Designing a nanobody against a thioesterase domain-containing protein

The surface this nanobody covers is a stretch of beta strands and adjoining loops on a thioesterase domain-containing protein from Alphaproteobacteria. Hydrophobic side chains lie there among charged and polar ones, and the binder meets them with all three of its binding loops, CDR1, CDR2 and CDR3. All structures and binding outcomes described here are computed, and none is measured.

Target sequence: MSENTPSKPQLVTEGAFANWSTWGNGSDPFETLTGPFYMKPLPEGGYICAFMPEERHCNGMGNIHGGCLMTFADFALFAHCHDYMNEQPCVTMQFESQFVGGAKAGLLIESTAEIVRATRTMLFVRGVLSQVSKPVLAYSAILKRIGM

Starting nanobody: QVQLVESGGGLVQAGGSLRLSCAASGRTSSIWEVGWFRQAQGKEREFVATIYLLADVTYYTNSVKGRFTISRDDATNTVYLQMNSLKPEDTAIYYCAARLVNKIPYSDDPDELYYWGQGTQVTVSS

Predicted starting complex, target first:
């Protein structure tokens, strides 16, 4: 079960993700260790999420580690839902995924998602991680607000 | 709705240069990436290059690295493909393609993922 604080993500000021935001600057210890992962608000609402995988994210066969992909998907889940959380603490209540393709270091991995339903206490989400527009991982999840 | 118009194709001698333009109109603030694909006669369409408009990231297929450069002009909503050191093997119809920020890629079929221009012919003579 994933736990994120309701703190605001920190703005990135330089590099390829300048003007994106992240919790991987120390405010989320696991994302600091495994990321950084990035989110950006969209003009029409919602967020897009991405990161640039490096060799340190790879498994022993040279592909991006499945655990890294799931960690990024969990980050993306909270990022995609950011505006619905109202700064309340949330937990991942249910997560499932299907590994549908391999991924390589040095090519951007992105998450796109839709919120299927938002209730007062629950958010139902589905999304896809992709690399160069090819699906890598399909996921669905339930976030529960726990401070209500 | 996004509309894409390519221009800048033509006939050029091997070793020459050409710059393709892709002008976007409509809901341009919703565009996540713009890419170039090409299709030579009798072959499948292949990826050439892409630029991610919300990040400082570009990607090129190996056969064009070092020769082609993708760039953008946000004031005119135009993406460019500068093609240098052209070879006869670069002869193809070149297509500009755009994908929107909230398009979930349930399919890896480019025709389902992208809005497409009508293409512009590039012919490189020896």
């Amino acid at each position: 079960m994933s736990e994120n604080t309701p703190s605001k993500p920190q703005l990135v000021t330089e590099g390829a993700f300048a003007n994106w935001s992240t919790w991987g600057n120390g405010s989320d210890p696991f994302e600091t260790l495994t990321g950084p992962f990035y989110m950006k608000p969209l003009p029409e609402g919602g967020y897009i999420c991405a990161f640039m995988p490096e060799e340190r994210h790879c498994n022993g066969m040279g592909n991006i580690h499945g655990g890294c992909l799931m960690t990024f998907a969990d980050f993306a889940l909270f990022a995609h839902c950011h505006d619905y959380m109202n700064e309340q603490p949330c937990v991942t209540m249910q997560f499932e995924s299907q590994f549908v393709g391999g991924a390589k270091a040095g090519l951007l991995i992105e998450s796109t998602a839709e919120i299927v339903r938002a209730t007062r206490t629950m958010l139902f989400v589905r999304g896809v991680l992709s690399q160069v527009s090819k699906p890598v991982l399909a996921y669905s999840a339930i976030l529960k607000r726990i401070g209500m | 709705q996004v509309q894409l118009v390519e221009s800048g194709g033509g006939l050029v001698q091997a070793g020459g240069s050409l710059r393709l333009s892709c002008a976007a109109s409509g809901r341009t603030s919703s565009i996540w990436e713009v890419g170039w694909f090409r299709q030579a006669q009798g072959k499948e369409r292949e990826f050439v290059a892409t630029i991610y408009l919300l990040a400082d990231v570009t990607y090129y297929t190996n056969s064009v690295k070092g020769r082609f450069t993708i760039s953008r002009d946000d004031a005119t909503n135009t993406v460019y493909l500068q093609m240098n050191s052209l070879k006869p093997e670069d002869t193809a119809i070149y297509y500009c393609a755009a994908r929107l920020v909230n398009k979930i890629p349930y399919s890896d079929d480019p025709d389902e993922l992208y809005y497409w221009g009508q293409g512009t012919q590039v012919t490189v003579s020896s």

Residues are numbered sequentially along each chain, without an antibody numbering scheme. Every swap is in the binder, and each mutant is made from and compared with the parent sequence, meaning the best design so far.

1. What happens with S to Q at position 30 in CDR1 and L to Q at position 113 in CDR3? Result: The pair is predicted to be neutral, and the parent sequence stays. S30 hydrogen-bonds to target E44, which Q30 only grazes. Q113 packs against target S133 and hydrogen-bonds to its backbone, while binder Y106 stops packing against target V128. The gains and losses may simply cancel.

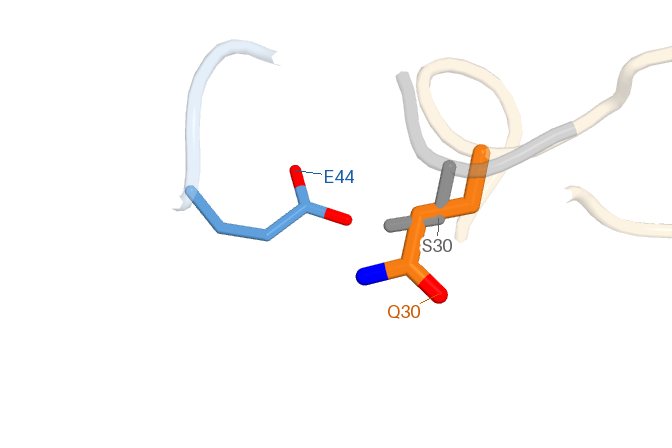
S to Q at position 30 beside target E44, with the old side chain gray, the new one orange and the target blue. Here and below, any dashes link polar atoms that lie close in one sampled model; the text counts only contacts that most of the models share.

2. How does CDR3 take N to L at position 102 with I to N at position 104? Result: The modelled interaction gets weaker, and the mutant is dropped. Neither residue at 102 makes steady contact. I104, however, lies against target T112, A113, E114 and V128, and asparagine keeps none of this. Hydrogen bonds to target S133 and R126 also go. The likeliest reading is that these strands prefer a hydrophobic partner at 104.

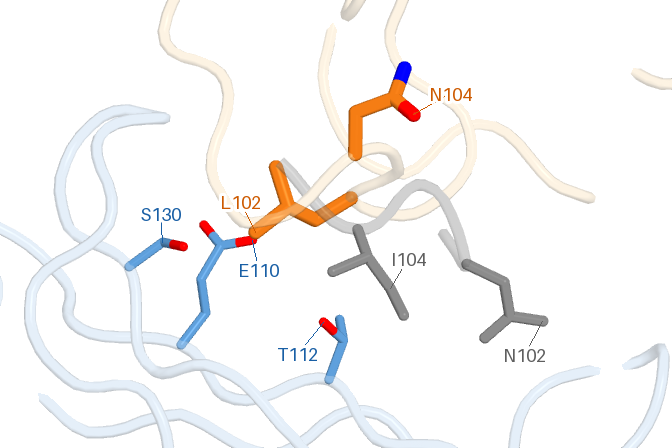
I to N at position 104 and N to L at position 102 near target E110, T112 and S130, with the old binder laid onto the new pose.

3. What about S to I at position 30 with V to R at position 57 in CDR2? Result: This is predicted to be strongly deleterious, so neither swap is kept. I30 trades the hydrogen bond to target E44 for packing, and R57 still touches target M52. Nearby, though, binder A55 leaves target W20, and binder D56 loses its packing and backbone hydrogen bond with target A16. The location of these losses suggests that the long, charged arginine unsettles CDR2.

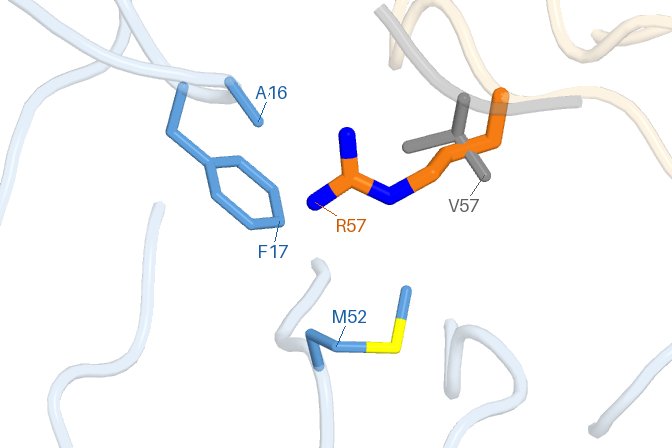
V to R at position 57, with target A16, F17 and M52.

4. Suppose S to I at position 30 comes instead with R to K at position 99 in CDR3? Result: The modelled interaction is about the same, and the parent sequence stands. Lysine preserves the salt bridge to target E110, although binder positions 99 and 33 both lose hydrogen bonds to target S133. I30 packs against target E44, which gains a hydrogen bond from binder S29. Keeping the positive charge at 99 may be enough here.

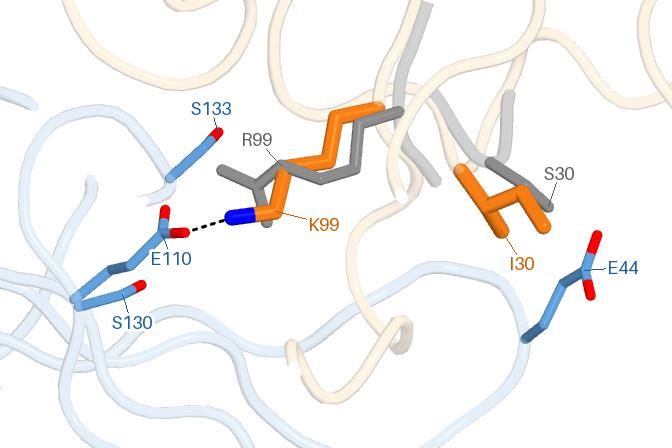
R to K at position 99 and S to I at position 30, with target E44, E110, S130 and S133.

5. What follows from R to W at position 99 and K to L at position 103, both in CDR3? Result: The mutant is predicted to be severely deleterious and is discarded. It cannot be placed reliably on the target, so its contacts are unknown. In the parent sequence, K103 only brushes target T112, whereas R99 pairs with target E110. Replacing that charge with a bulky neutral ring is the more plausible cause.

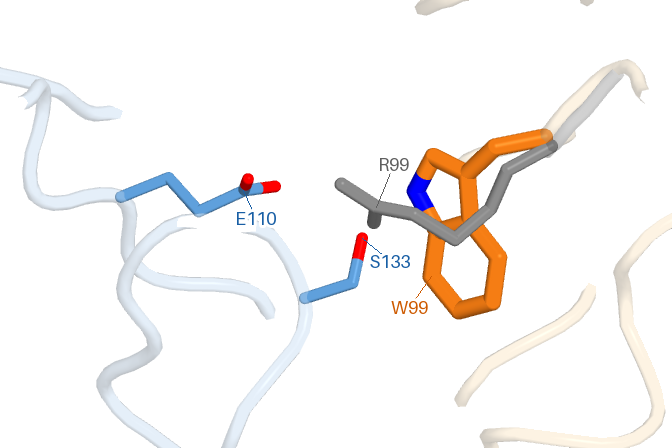
R to W at position 99 near target E110 and S133, with the mutant laid onto the earlier design's pose.

6. Where do R to E at position 27 in CDR1 and K to N at position 103 lead? Result: The modelled interaction weakens, and the parent sequence is retained. The salt bridge from R27 to target E44 disappears, and neither new residue makes steady contact, though binder P105 gains packing on target S130. Removing two positive charges and adding a negative one may suit this glutamate-bearing surface poorly.

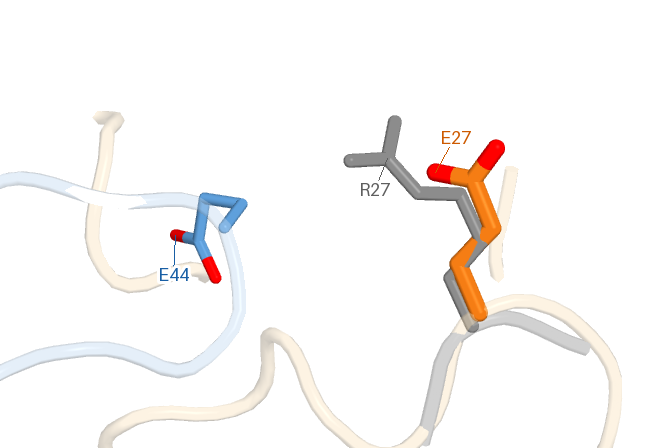
R to E at position 27, with target E44.

7. What do A to W at position 55 in CDR2 and Y to D at position 106 in CDR3 do? Result: The modelled interaction gets much weaker, and both swaps are dropped. No trustworthy pose emerges, so only the old contacts offer clues. A55 rests against target W20, where tryptophan may be too large. Y106 hydrogen-bonds to target E114 and R126 and covers V128, a role that a short, acidic side chain is unlikely to fill. Either swap could be responsible.

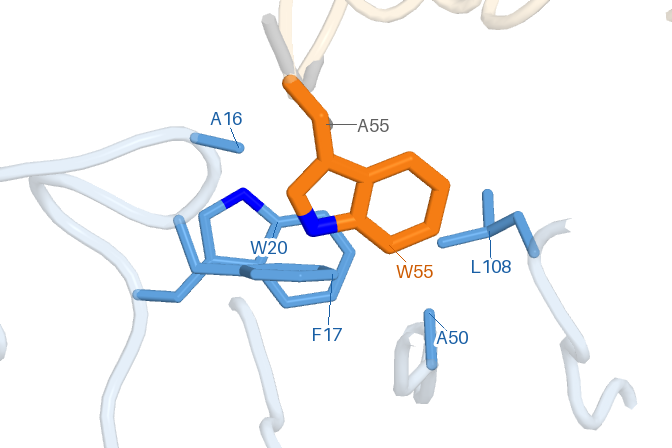
A to W at position 55 among target A16, F17, W20, A50 and L108, with the mutant laid onto the earlier design's pose.

8. How about R to P at position 27 with P to A at position 105 in CDR3? Result: The prediction is neutral, leaving the parent sequence in place. P27 gives up the salt bridge to target E44. A105 only skims target V128, S130, S133 and P135, where proline packs against V128. The salt bridge from position 27 therefore looks dispensable, at least in this pairing.

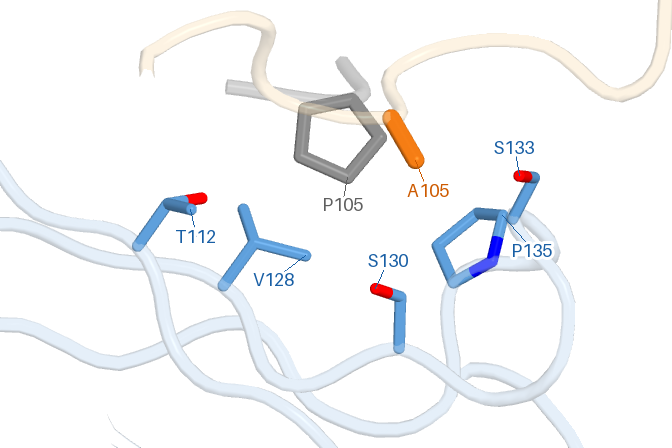
P to A at position 105, with target T112, V128, S130, S133 and P135.

9. What comes of D to G at position 56 in CDR2 and Y to S at position 106? Result: The pair is predicted to be deleterious and is set aside. Glycine keeps the backbone hydrogen bond with target A16, which needs no side chain, but loses the packing there. Serine retains none of tyrosine's contacts with target E114, R126 and V128, probably because it is too short. Both losses may contribute.

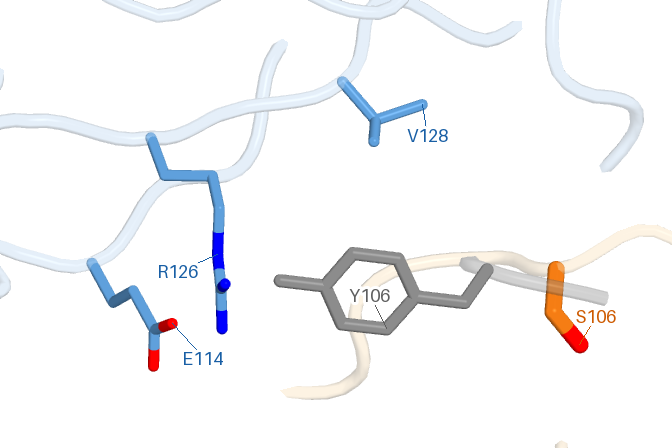
Y to S at position 106, with target E114, R126 and V128.

10. What if E to L at position 33 in CDR1 accompanies P to V at position 105? Result: The modelled interaction gets stronger, and this mutant becomes the parent sequence. L33 gives up glutamate's hydrogen bond to target S133 and scarcely reaches it. Packing at 105 shifts from target V128 to S130, S133 and P135. A compact, branched side chain seems to fit there, although the two swaps are not tested separately.

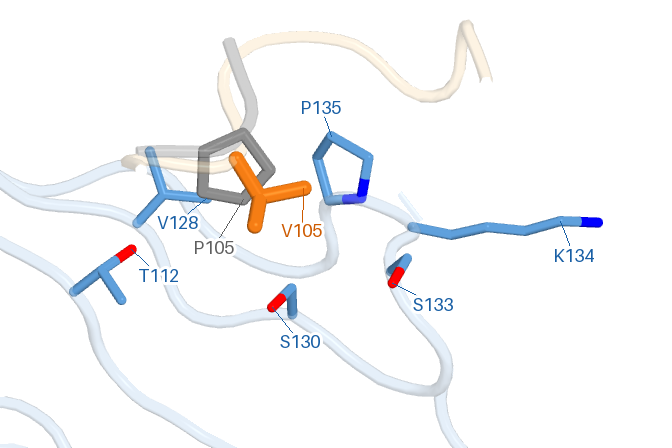
P to V at position 105, with target T112, V128, S130, S133, K134 and P135.

11. How do L to W at position 54 in CDR2 and V to Y at position 105 fare? Result: They are predicted to be strongly deleterious and are not kept. W54 retains the backbone hydrogen bond to target W20 and adds packing on K40, L42 and P43. Y105, however, loses valine's contacts, binder I104 leaves target T112, and binder Y106 leaves target E114 and V128. The large ring at 105 may displace its CDR3 neighbours.

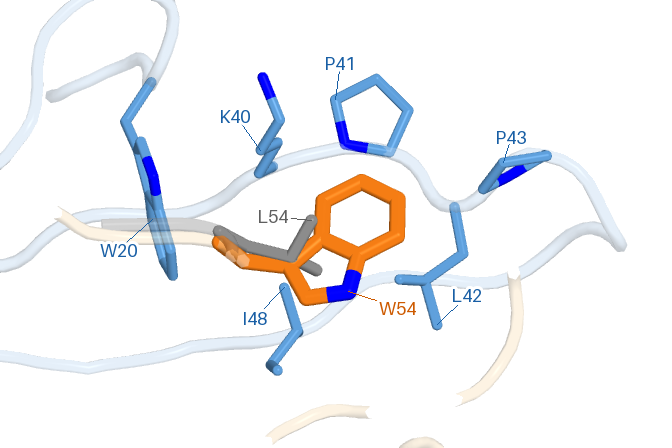
L to W at position 54, with target W20, K40, P41, L42, P43 and I48.

12. What is the effect of V to T at position 105 with Y to F at position 114 in CDR3? Result: The modelled interaction gets weaker, so the parent sequence stays. Threonine resembles valine in shape but is more polar, and it only grazes target V128 and P135. F114 lacks the hydroxyl for a hydrogen bond to target S133, and binder Y106 loses its bond to target E114. Looser packing at 105 is a plausible cause, though it is not isolated.

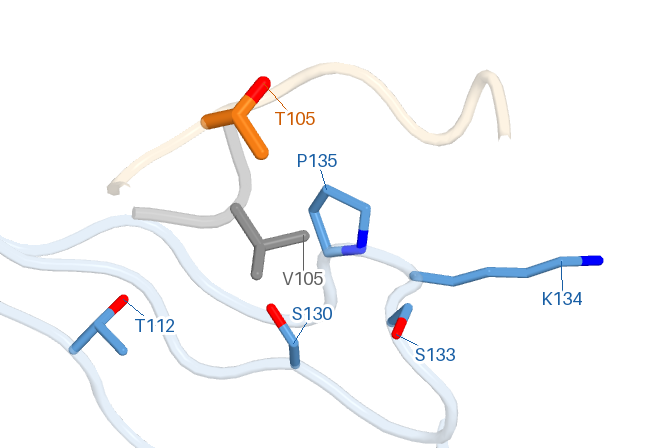
V to T at position 105, with target T112, S130, S133, K134 and P135.

13. And V to L at position 105 with Y to Q at position 106? Result: This mutant is predicted to be deleterious and is dropped. Leucine packs against target V128, S133 and P135 and makes a backbone hydrogen bond to target T112, while binder I104 shifts from T112 toward target R126 and G127. Glutamine loses tyrosine's hold on target E114 and V128. Since leucine remains well engaged, the missing tyrosine is the likelier explanation.

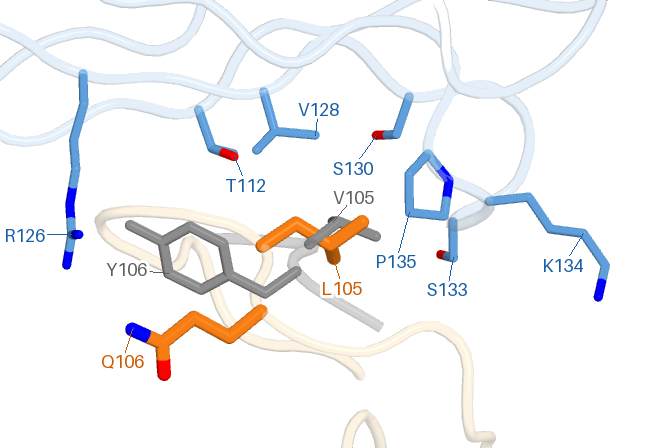
V to L at position 105 and Y to Q at position 106, with target T112, R126, V128, S133 and P135.

14. What do A to V at position 55 and V to A at position 101 in CDR3 bring? Result: The pair is predicted to be beneficial, and both swaps enter the parent sequence. V55 keeps alanine's contacts with target F17 and W20 and also reaches A16. A101 still touches target L42, and binder V105 gains a backbone hydrogen bond to target T112. Valine may fill spare room at 55, while alanine may let CDR3 settle closer.

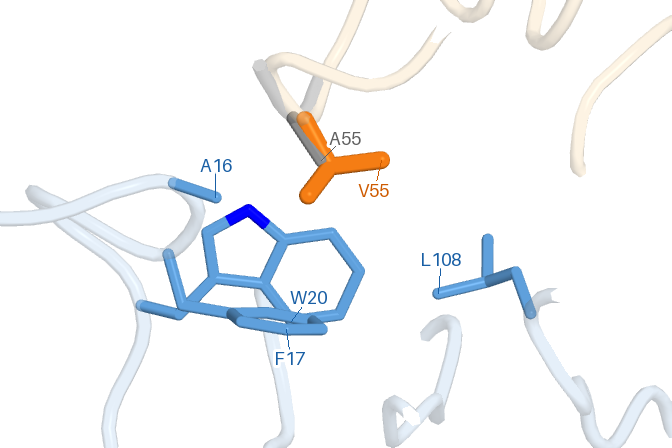
A to V at position 55, with target A16, F17, W20 and L108.

15. What happens when S to I at position 30 joins Y to F at position 114? Result: The modelled interaction strengthens, and both swaps are carried forward. I30 exchanges a hydrogen bond for packing against target P43 and E44, and binder V105 now reaches target K134. Hydrogen bonds from binder position 114 to target S133 and from binder Y106 to target R126 are lost. Added packing may outweigh them, but neither swap brings a predicted gain in its earlier pairings, so context appears to matter.

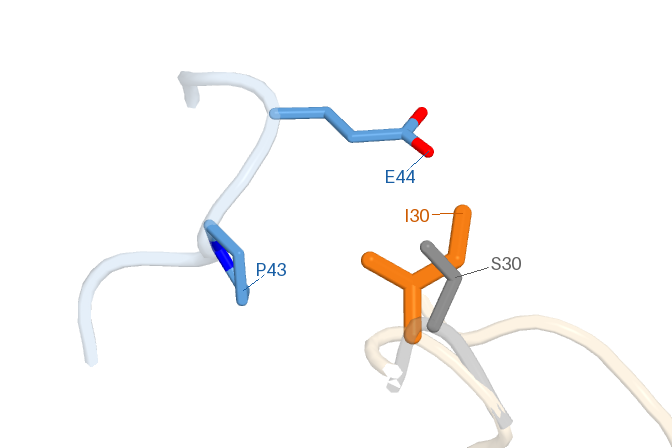
S to I at position 30, with target P43 and E44.

16. How does the binder respond to W to S at position 32 in CDR1 and Y to N at position 59 in CDR2? Result: The change is predicted to be deleterious and is not adopted. W32 spans target W20, I48, L108 and E110 and hydrogen-bonds to E110, whereas serine merely brushes I48. N59 loses tyrosine's hydrogen bond to the backbone of target L108 and most of its contact with L107. New packing by binder Y52 and L54 apparently cannot replace the two aromatic side chains.

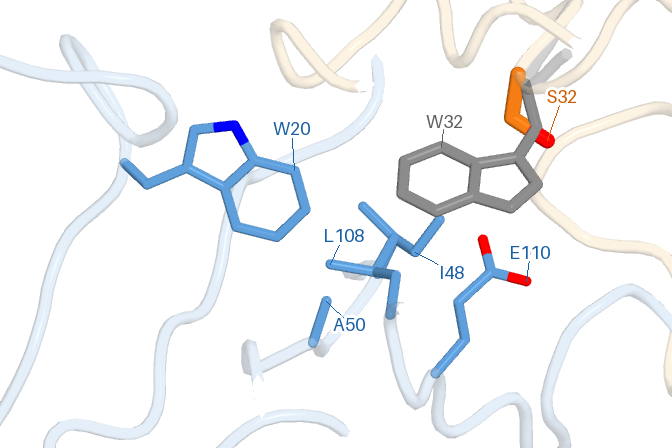
W to S at position 32, with target W20, I48, A50, L108 and E110.

The best design overall is mutant 15, whose modelled interaction is much stronger than that of the start and whose interface is predicted with confidence. It carries I30, L33, V55, A101, V105 and F114.

Final nanobody: QVQLVESGGGLVQAGGSLRLSCAASGRTSIIWLVGWFRQAQGKEREFVATIYLLVDVTYYTNSVKGRFTISRDDATNTVYLQMNSLKPEDTAIYYCAARLANKIVYSDDPDELFYWGQGTQVTVSS

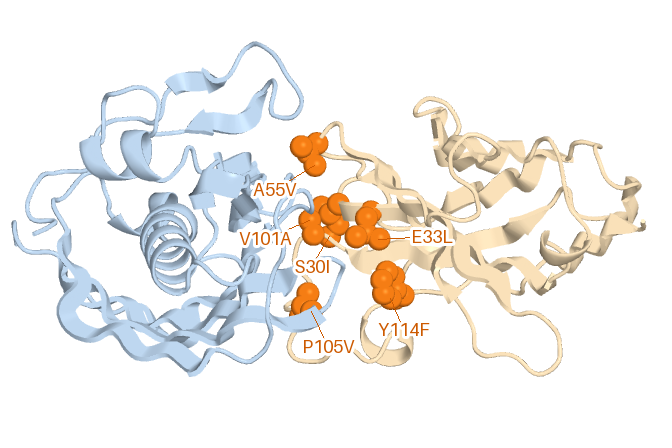
The whole final complex, with the target pale blue, the binder pale orange and the side chains that differ from the start as orange spheres.

What, then, does this target want from a binder? Because the swaps come in pairs, each preference is an inference. In CDR3, the predictions favor a hydrophobic I104 on target T112, A113, E114 and V128, a compact V105 against target S130 and S133 to P135, and Y106 reaching target E114 and V128. They also favor a positive charge at 99, arginine or lysine, opposite target E110.

In CDR1 and CDR2, the predictions favor keeping the aromatic W32 and Y59 around target L108, along with the backbone hydrogen bond from position 56 to target A16. Modest hydrophobic side chains suit position 55, beside target F17 and W20, and, in the final context, position 30, beside target P43 and E44.

The predictions disfavor mutants with large rings at 55, 99 or 105, arginine at 57, or smaller polar replacements at 32, 59, 104 and 106. By contrast, the hydrogen bonds from binder positions 30, 33 and 114 can be given up in designs that gain packing.